# A nanobody interface with a Thermus DUF6848 protein

The starting design is a nanobody modelled against a mostly helical surface of a DUF6848 domain-containing protein from Thermus. Every structure and ranking here comes from computation, and none from measured binding.

Target sequence: MEREKPFYTFTHGETTFAFRRPDITQVDRFTSRMARVPLSAALDFTRELALDQEAWARATAEKPGLALTAANGILEALGFQAG

Starting nanobody: QVQLQESGGGLVQAGGSLRLSCTTSGFTRGFNFISWFRQAPGEEREFVGEIFVMVGFTRYADSVKGRFTISRDNAKNTFYLQMNSLKTEDTAVYYCARRSIDYNSYGLTARFDPWGQGTQVTVSS

Folding the sequences together gives this model.
């Protein structure tokens, strides 16, 4: 009931990270910022969406590139594709 | 190797319109942008605008906002720069370039590669 069903998950090491579905405003903010500040855009976007925000904050503090990986996966799950 | 080729340049009167094309052989891993630049004689290359390929978001330099529009064709391998309300100051060689943001667990790398060879746009008064 109060458990959120994840929209997107991926596993890094032994940990599986889960994310909720973004709304249109969250996607627009991410996409508009990606050109200028890609890492900050991905961190803000994925930190808003993570179901376990503390675990995700720790993981991305150690390995910030995970935010870009997660952002790409969330967009692919929404149906966006490069090329 | 990814390759880019511009076309569609030419001579046009001020106030007129022209559409440039940028055709790509493909994209690589990461986030990709197709960016347009221009260079007038004796000047540095100037950013015009770009499209975030994955999602279609566009942004433009202030000097061209409202007059220039970037779009992608249905086959997804050609990008257009539609230039309206052209001014003599728009005279330049126009280049397209791919900007890629590649990433791993620790961070990202961003670079322009490749560049097209350029197409001349001349706006006469």
């Amino acid at each position: 009931m109060e458990r959120e069903k994840p929209f997107y998950t991926f596993t890094h090491g032994e940990t599986t990270f889960a994310f909720r579905r973004p709304d249109i405003t969250q996607v627009d903010r991410f996409t508009s910022r990606m050109a200028r500040v890609p890492l900050s855009a991905a961190l803000d976007f994925t930190r808003e969406l993570a179901l376990d925000q503390e675990a995700w904050a720790r993981a991305t503090a150690e390995k910030p590139g995970l935010a870009l990986t997660a952002a790409n996966g969330i967009l692919e799950a929404l149906g966006f594709q490069a090329g | 190797q990814v390759q880019l080729q511009e076309s569609g340049g030419g001579l046009v009167q001020a106030g007129g319109s022209l559409r440039l094309s940028c055709t790509t052989s493909g994209f690589t891993r990461g986030f990709n942008f197709i960016s347009w630049f221009r260079q007038a004689p004796g000047e540095e290359r100037e950013f015009v605008g770009e499209i975030f390929v994955m999602v279609g978001f566009t942004r433009y330099a202030d000097s061209v906002k409202g007059r220039f529009t970037i779009s992608r064709d249905n086959a997804k391998n050609t990008f257009y720069l539609q230039m309206n309300s052209l001014k003599t100051e728009d005279t330049a060689v126009y280049y397209c370039a791919r900007r890629s943001i590649d990433y791993n667990s620790y961070g990202l790398t961003a670079r322009f590669d490749p560049w097209g060879q350029g197409t001349q746009v001349t706006v006469s008064s």

Residues are numbered sequentially along each chain, without an antibody scheme.

In the binder's CDR1, Phe27 rests on target Gly83, Phe31 on Met34, Leu68 and Asn72, and Phe33 on Met34 and Ala35. In CDR2, Phe52, Val55 and Phe57 gather around target Thr31, while Met54 lies where a target helix gives way to a loop. In CDR3, Arg99 meets target Ala35, Ile101 and Leu108 cover Pro38, and Tyr103 leans on Leu68. Each mutant is built from and compared with the parent, meaning the best design so far.

## Around target Pro38 and the Thr31 to Ala35 helix

The first mutant swaps Phe27 to Pro, Ile101 to Phe and Gly107 to Lys, and ranks far lower. It cannot be placed reliably on the target, so any explanation rests on the parent's contacts. Proline removes the ring lying on target Gly83, phenylalanine may crowd target Pro38, and lysine replaces a flexible glycine that has no steady contact.

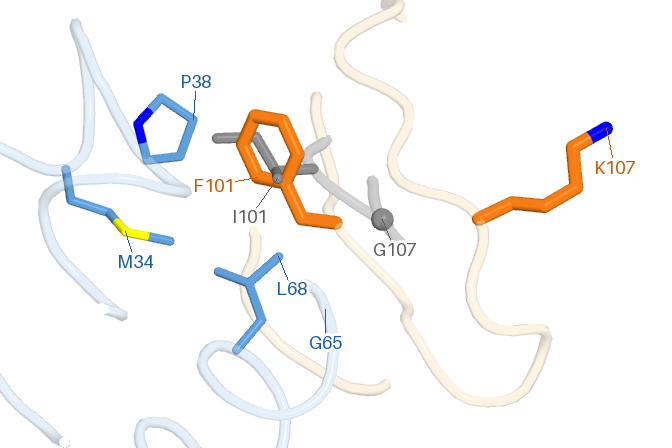
Ile101 to Phe and Gly107 to Lys near target Met34, Pro38 and Leu68, with old side chains gray, new ones orange and target residues blue. Throughout, dashed lines are the polar contacts of just the one model drawn; the text counts only contacts that most of the models share.

With Phe57 to Thr, Ser105 to Arg and Leu108 to Ile, predicted affinity decreases. Phe57 covers target Thr31 and Ser32, whereas the smaller threonine only grazes Thr31. Position 108 shifts from target Pro38 to Leu39 and Leu68, and neither residue at 105 finds a steady partner. Lost packing is a plausible cost.

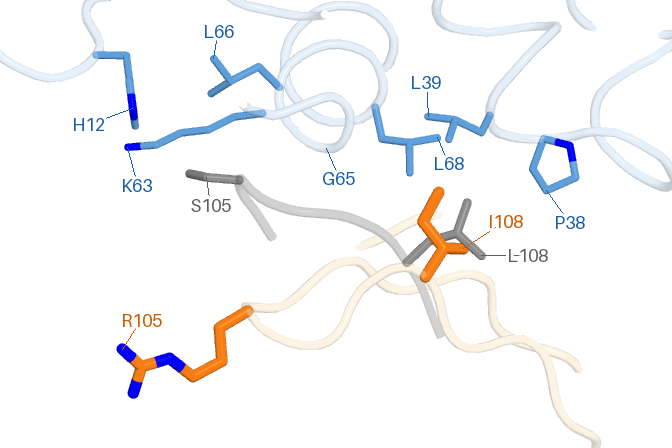
Leu108 to Ile and Ser105 to Arg, with target Pro38, Leu39, Lys63 and Leu68.

Swapping Phe33 to Met and Asn104 to Ser is predicted to be very harmful, and leaves the binding mode uncertain. Methionine replaces a rigid ring on target Met34 and Ala35 with a flexible chain. Asn104 has no consistent target contact, though it could shape CDR3.

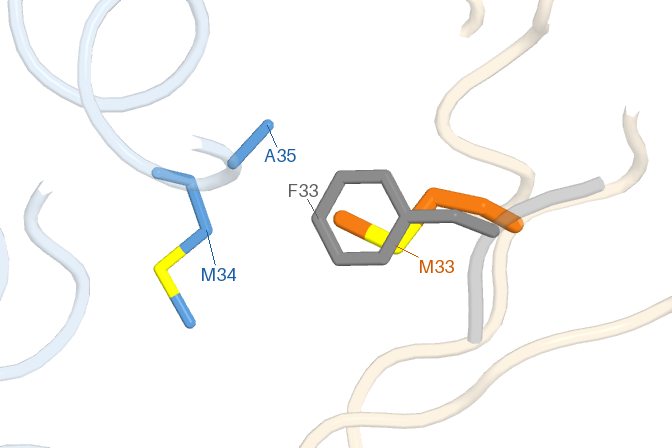
Phe33 to Met beside target Met34 and Ala35.

The mutant carrying Met54 to Thr, Phe57 to Asn and Tyr106 to Phe ranks lower. Met54 spreads across target Asn72, Leu75, Glu76, Phe80 and Gln81, a patch that threonine merely skims. Asn57 likewise only brushes target Thr31 and Ser32, while position 106 stays unengaged. Both small polar side chains seem too short for their sites.

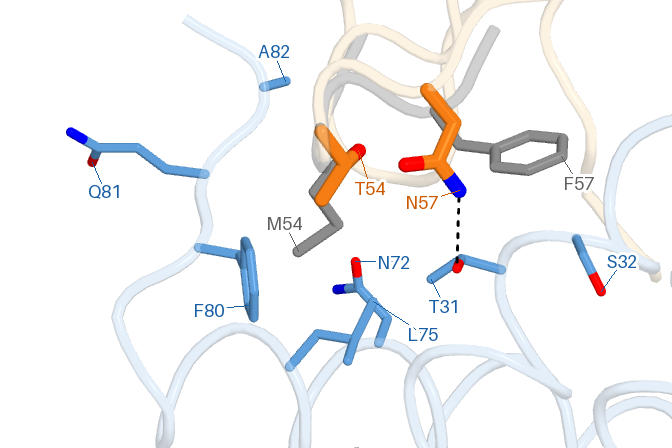
Met54 to Thr and Phe57 to Asn, with target Thr31, Ser32, Leu75 and Phe80.

## Target Ala35 and the Leu75 to Phe80 patch

Met54 to Ile, Arg99 to Leu and Ile101 to Phe together are expected to give a much weaker binder. No dependable complex emerges. Isoleucine branches near the backbone and may lack methionine's reach toward target Phe80. The mutant also gives up the side chain that hydrogen-bonds to target Ala35 and adds bulk by Pro38, so the cause is unresolved.

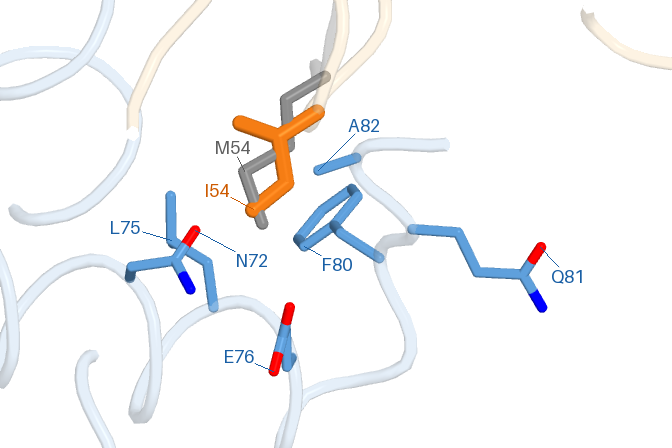
Met54 to Ile among target Leu75, Glu76, Phe80 and Gln81.

After Phe31 to Leu and Arg99 to Phe, predicted affinity decreases sharply, and the nanobody's position becomes unclear. Leucine may underfill the space between target Met34, Leu68 and Asn72, while a rigid ring at 99 may fit poorly against target Ala35.

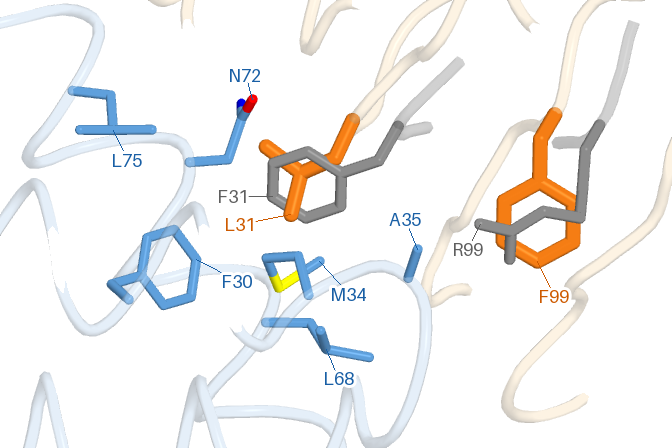
Phe31 to Leu and Arg99 to Phe, with target Met34, Ala35, Leu68 and Asn72.

Combining Phe52 to Val, Met54 to Phe and Asn104 to Thr ranks far lower, with no trustworthy placement. The CDR2 swaps take bulk away from target Thr31 and Met34 and put a stiff ring by Leu75 and Phe80. Both positions stay hydrophobic, which suggests that shape matters too.

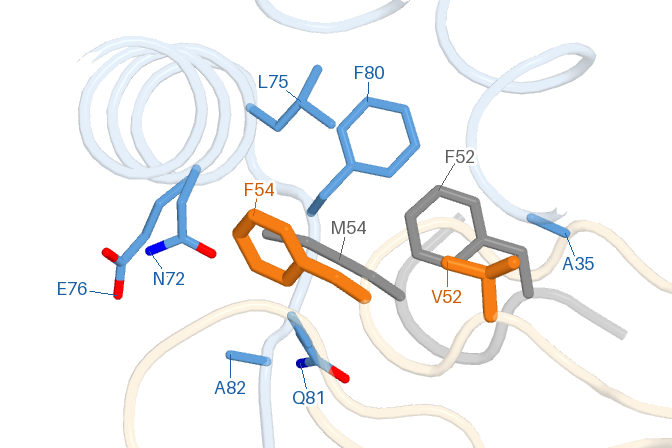
Met54 to Phe and Phe52 to Val, with target Ala35, Leu75 and Phe80.

The set Phe33 to Leu, Arg99 to Leu and Ser105 to Phe is predicted to be strongly harmful. Two neighbours of target Ala35 shrink, and a ring appears at a position with no steady contact in the parent. Without a reliable model of this complex, the contacts do not explain the drop.

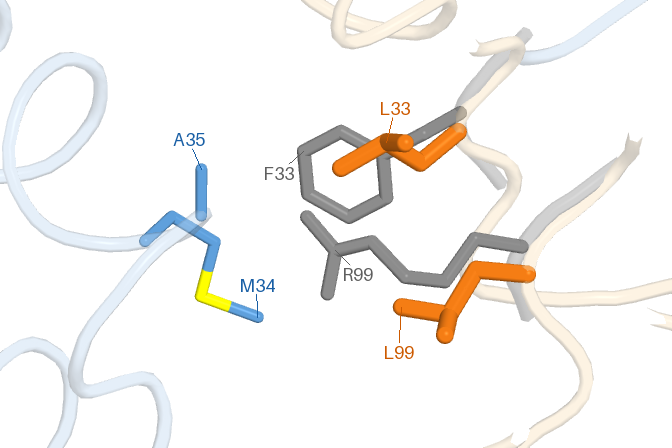
Phe33 to Leu and Arg99 to Leu, laid onto the parent's pose beside target Met34 and Ala35.

Changing Phe33 to Ile, Met54 to His and Val55 to Tyr lowers predicted affinity greatly, and no clear binding mode remains. Histidine brings polarity to target Leu75 and Phe80, and tyrosine may overfill valine's place between target Thr31 and Phe80. The ring over target Met34 and Ala35 also goes.

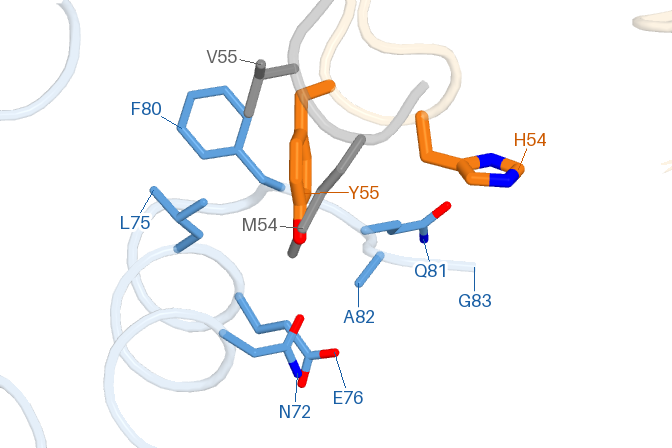
Met54 to His and Val55 to Tyr near target Leu75, Phe80 and Gln81.

A mutant with Phe31 to Met, Met54 to Thr and Tyr106 to Thr is expected to be a far weaker binder. Its placement is uncertain. Tyr106 has no steady partner in the parent, so the likelier costs are the ring against target Met34 and Leu68 and the long chain reaching Phe80.

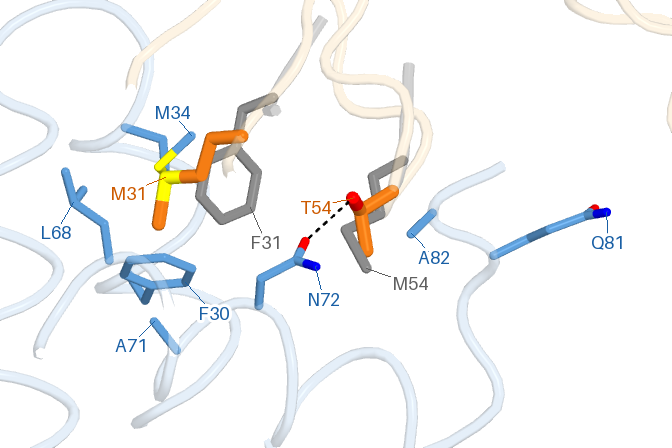
Met54 to Thr and Phe31 to Met, with target Met34, Leu68, Asn72 and Gln81.

## The edges at target Asp28 and Lys63

With Phe33 to Leu, Phe57 to Gln and Arg99 to Leu, the design ranks far higher and becomes the parent. Where Phe57 only packed, Gln57 hydrogen-bonds to target Asp28 and Thr31, plausibly because it reaches farther than threonine or asparagine. Leu99 still touches target Ala35 without arginine's backbone hydrogen bond, Leu33 just grazes it, and Val55 gains target Leu75.

Both leucine swaps also occur in the much lower-ranked mutant with Phe105. The difference therefore points to Gln57, to avoiding Phe105, or to both.

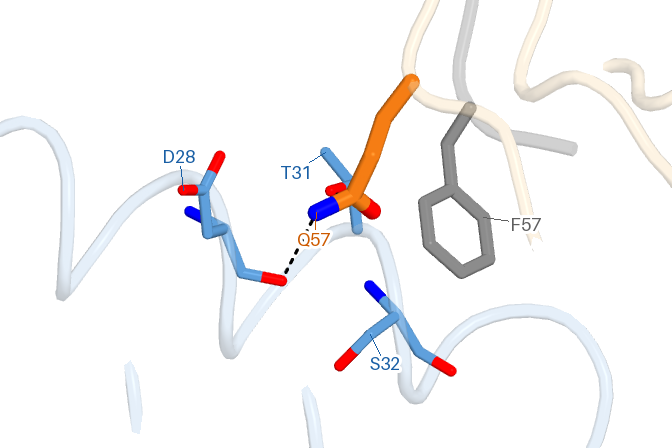
Phe57 to Gln beside target Asp28, Thr31 and Ser32.

Swapping Ser105 to Tyr and Tyr106 to Asp is predicted to be helpful, and both are carried forward. In the parent, these CDR3 positions now lie against target Lys63. Tyr105 keeps serine's backbone hydrogen bonds to target Gly65 and Leu66 and lays its ring on His12 and Leu66. Asp106 replaces simple packing with a salt bridge to target Lys63. Either swap could account for the gain. Elsewhere, Val55 picks up target Val27 and Phe52 loses target Phe30.

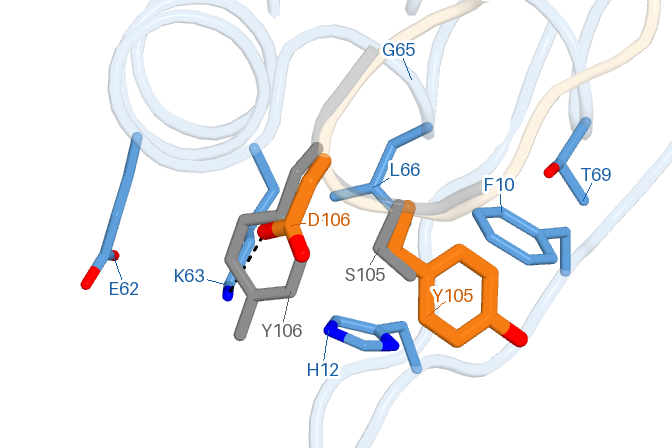
Ser105 to Tyr and Tyr106 to Asp, with target His12, Lys63, Gly65 and Leu66.

Leu33 to Phe, Gln57 to Arg and Asp106 to Tyr together rank lower. Phe33 sits more fully on target Met34 and Ala35, and Arg57 trades glutamine's hydrogen bonds for a salt bridge to target Asp28. Tyr106, however, has no steady contact, so target Lys63 loses its acidic partner, a likely cost. Val55 also slips away from target Val27 and Leu75.

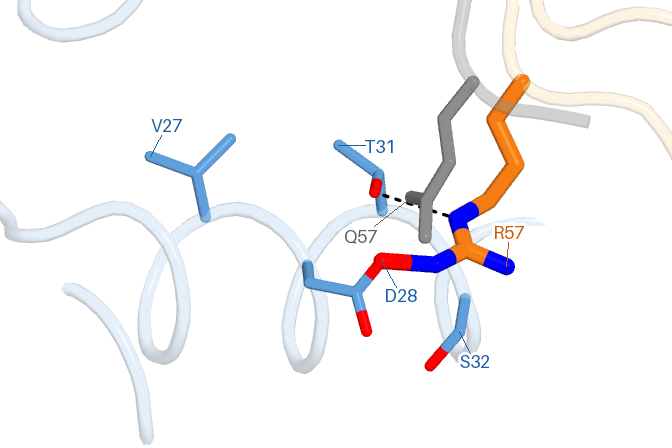
Gln57 to Arg near target Val27, Asp28, Thr31 and Ser32.

On changing Leu99 to Trp, Asn104 to Gln and Tyr105 to His, predicted affinity decreases steeply, and the complex cannot be modelled with confidence. Tryptophan may be too large beside target Ala35, and histidine offers less surface to target His12 and Leu66. Asn104 has only glancing contacts to lose, with target Gly65 and Leu66.

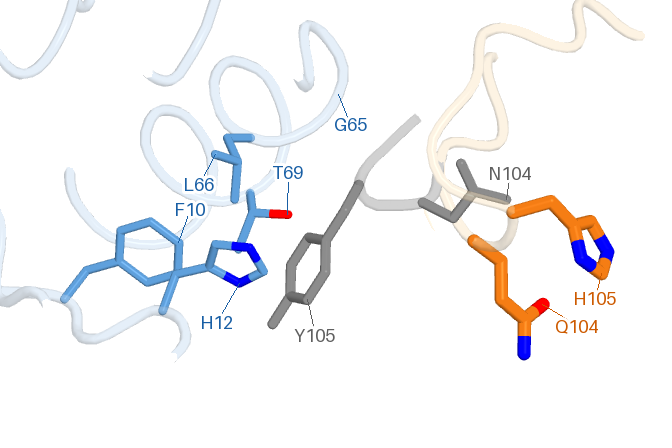
Tyr105 to His and Asn104 to Gln, laid onto the parent's pose near target His12, Gly65 and Leu66.

The mutant with Leu33 to Phe, Gln57 to Arg and Tyr105 to Glu is expected to be a stronger binder, and takes over as parent. Phe33 and Arg57 make the same contacts as in their earlier pairing. Glu105 hydrogen-bonds to target His12, keeps the backbone bond to Gly65 though not to Leu66, and joins binder Asp106 in salt-bridging target Lys63. The lower-ranked mutant with Phe33 and Arg57 differs only in having tyrosines at 105 and 106, so the acidic pair accounts for the gap between them, probably through charge pairing.

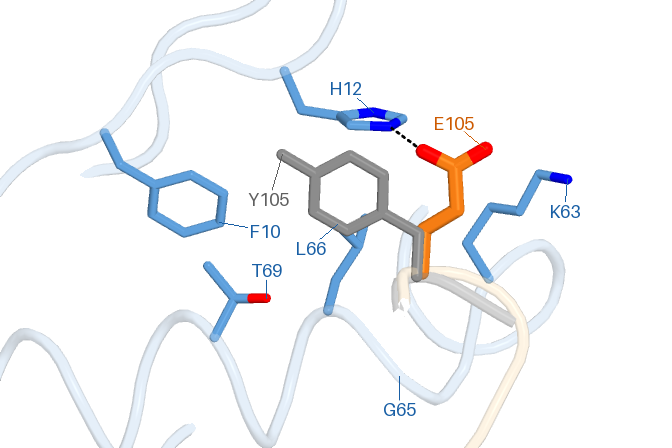
Tyr105 to Glu among target His12, Lys63, Gly65 and Leu66.

## The surface around target Leu68

Phe27 to Tyr, Val55 to Ile and Tyr103 to Phe are jointly predicted to be harmful. Tyr27 still rests on target Gly83, Ile55 adds target Leu75, and Phe103 adds target Asn72 while keeping Leu68 and Thr69. Binder Phe31 loses target Ala71, but the contacts give no clear reason for the decline.

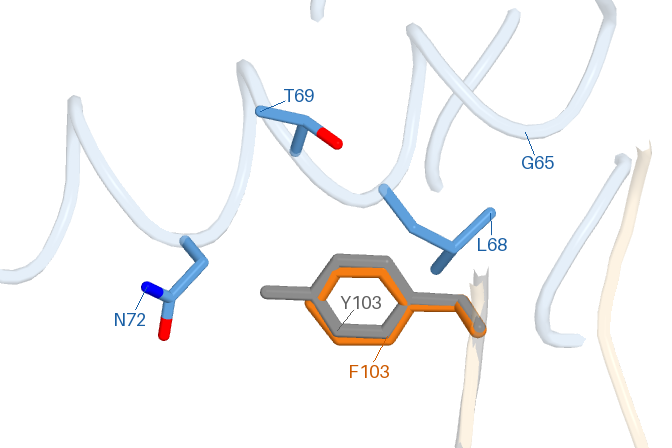
Tyr103 to Phe beside target Leu68, Thr69 and Asn72.

Swapping Asp106 to Tyr and Leu108 to Val is predicted to be harmless, ranking about level with the parent, which is retained. Valine keeps leucine's contacts with target Pro38, Leu39 and Leu68. Tyr106 lies against target Lys63 without a salt bridge, a loss perhaps tolerated because Glu105 still supplies a negative charge.

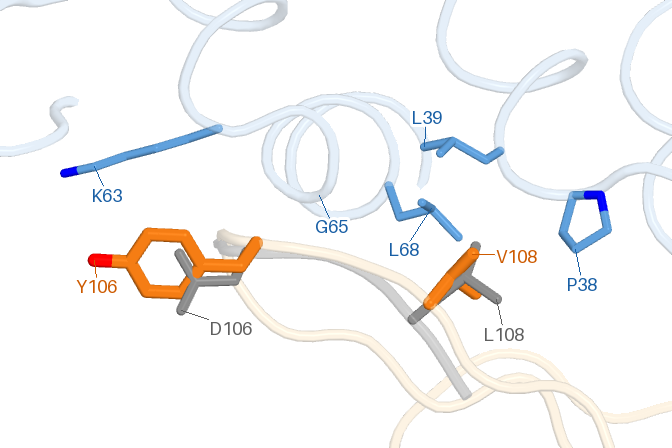
Leu108 to Val and Asp106 to Tyr, with target Pro38, Leu39, Lys63 and Leu68.

## The whole interface

The best design overall differs from the start by Phe57 to Arg, Arg99 to Leu, Ser105 to Glu and Tyr106 to Asp. It ranks far higher than the start, and its interface is predicted with confidence.

Final nanobody: QVQLQESGGGLVQAGGSLRLSCTTSGFTRGFNFISWFRQAPGEEREFVGEIFVMVGRTRYADSVKGRFTISRDNAKNTFYLQMNSLKTEDTAVYYCARLSIDYNEDGLTARFDPWGQGTQVTVSS

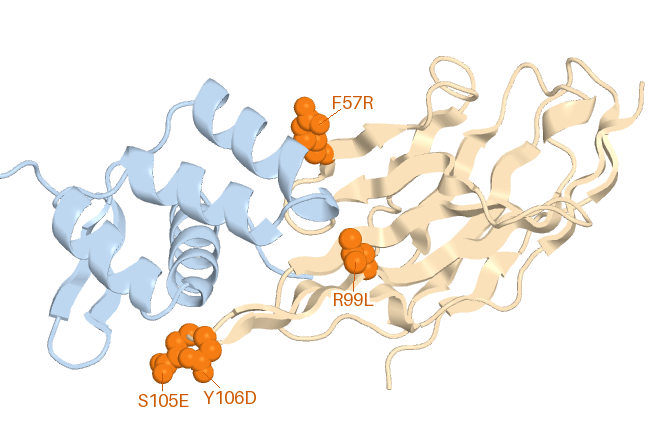
The final complex, with the target pale blue, the binder pale orange and side chains that differ from the start as orange spheres.

The predictions favor a hydrophobic centre. Binder Phe31, Phe33, Phe52 and Ile101 surround target Met34, while flexible Met54 and compact Val55 meet target Phe80. Leucine at 99 suits target Ala35. Leucine can also serve at 33, and valine at 108, in some combinations.

At the edges, they favor complementary polar groups: glutamine or arginine at 57, long enough to reach target Asp28, and at least one acid at 105 or 106 for target Lys63, with the CDR3 backbone bonded to target Gly65.

The choices to avoid, all inferred from combined swaps, are short side chains at 57, branched or ring-bearing replacements for Met54, aromatics at 99 or 101, and loss of the rings at 31 and 52.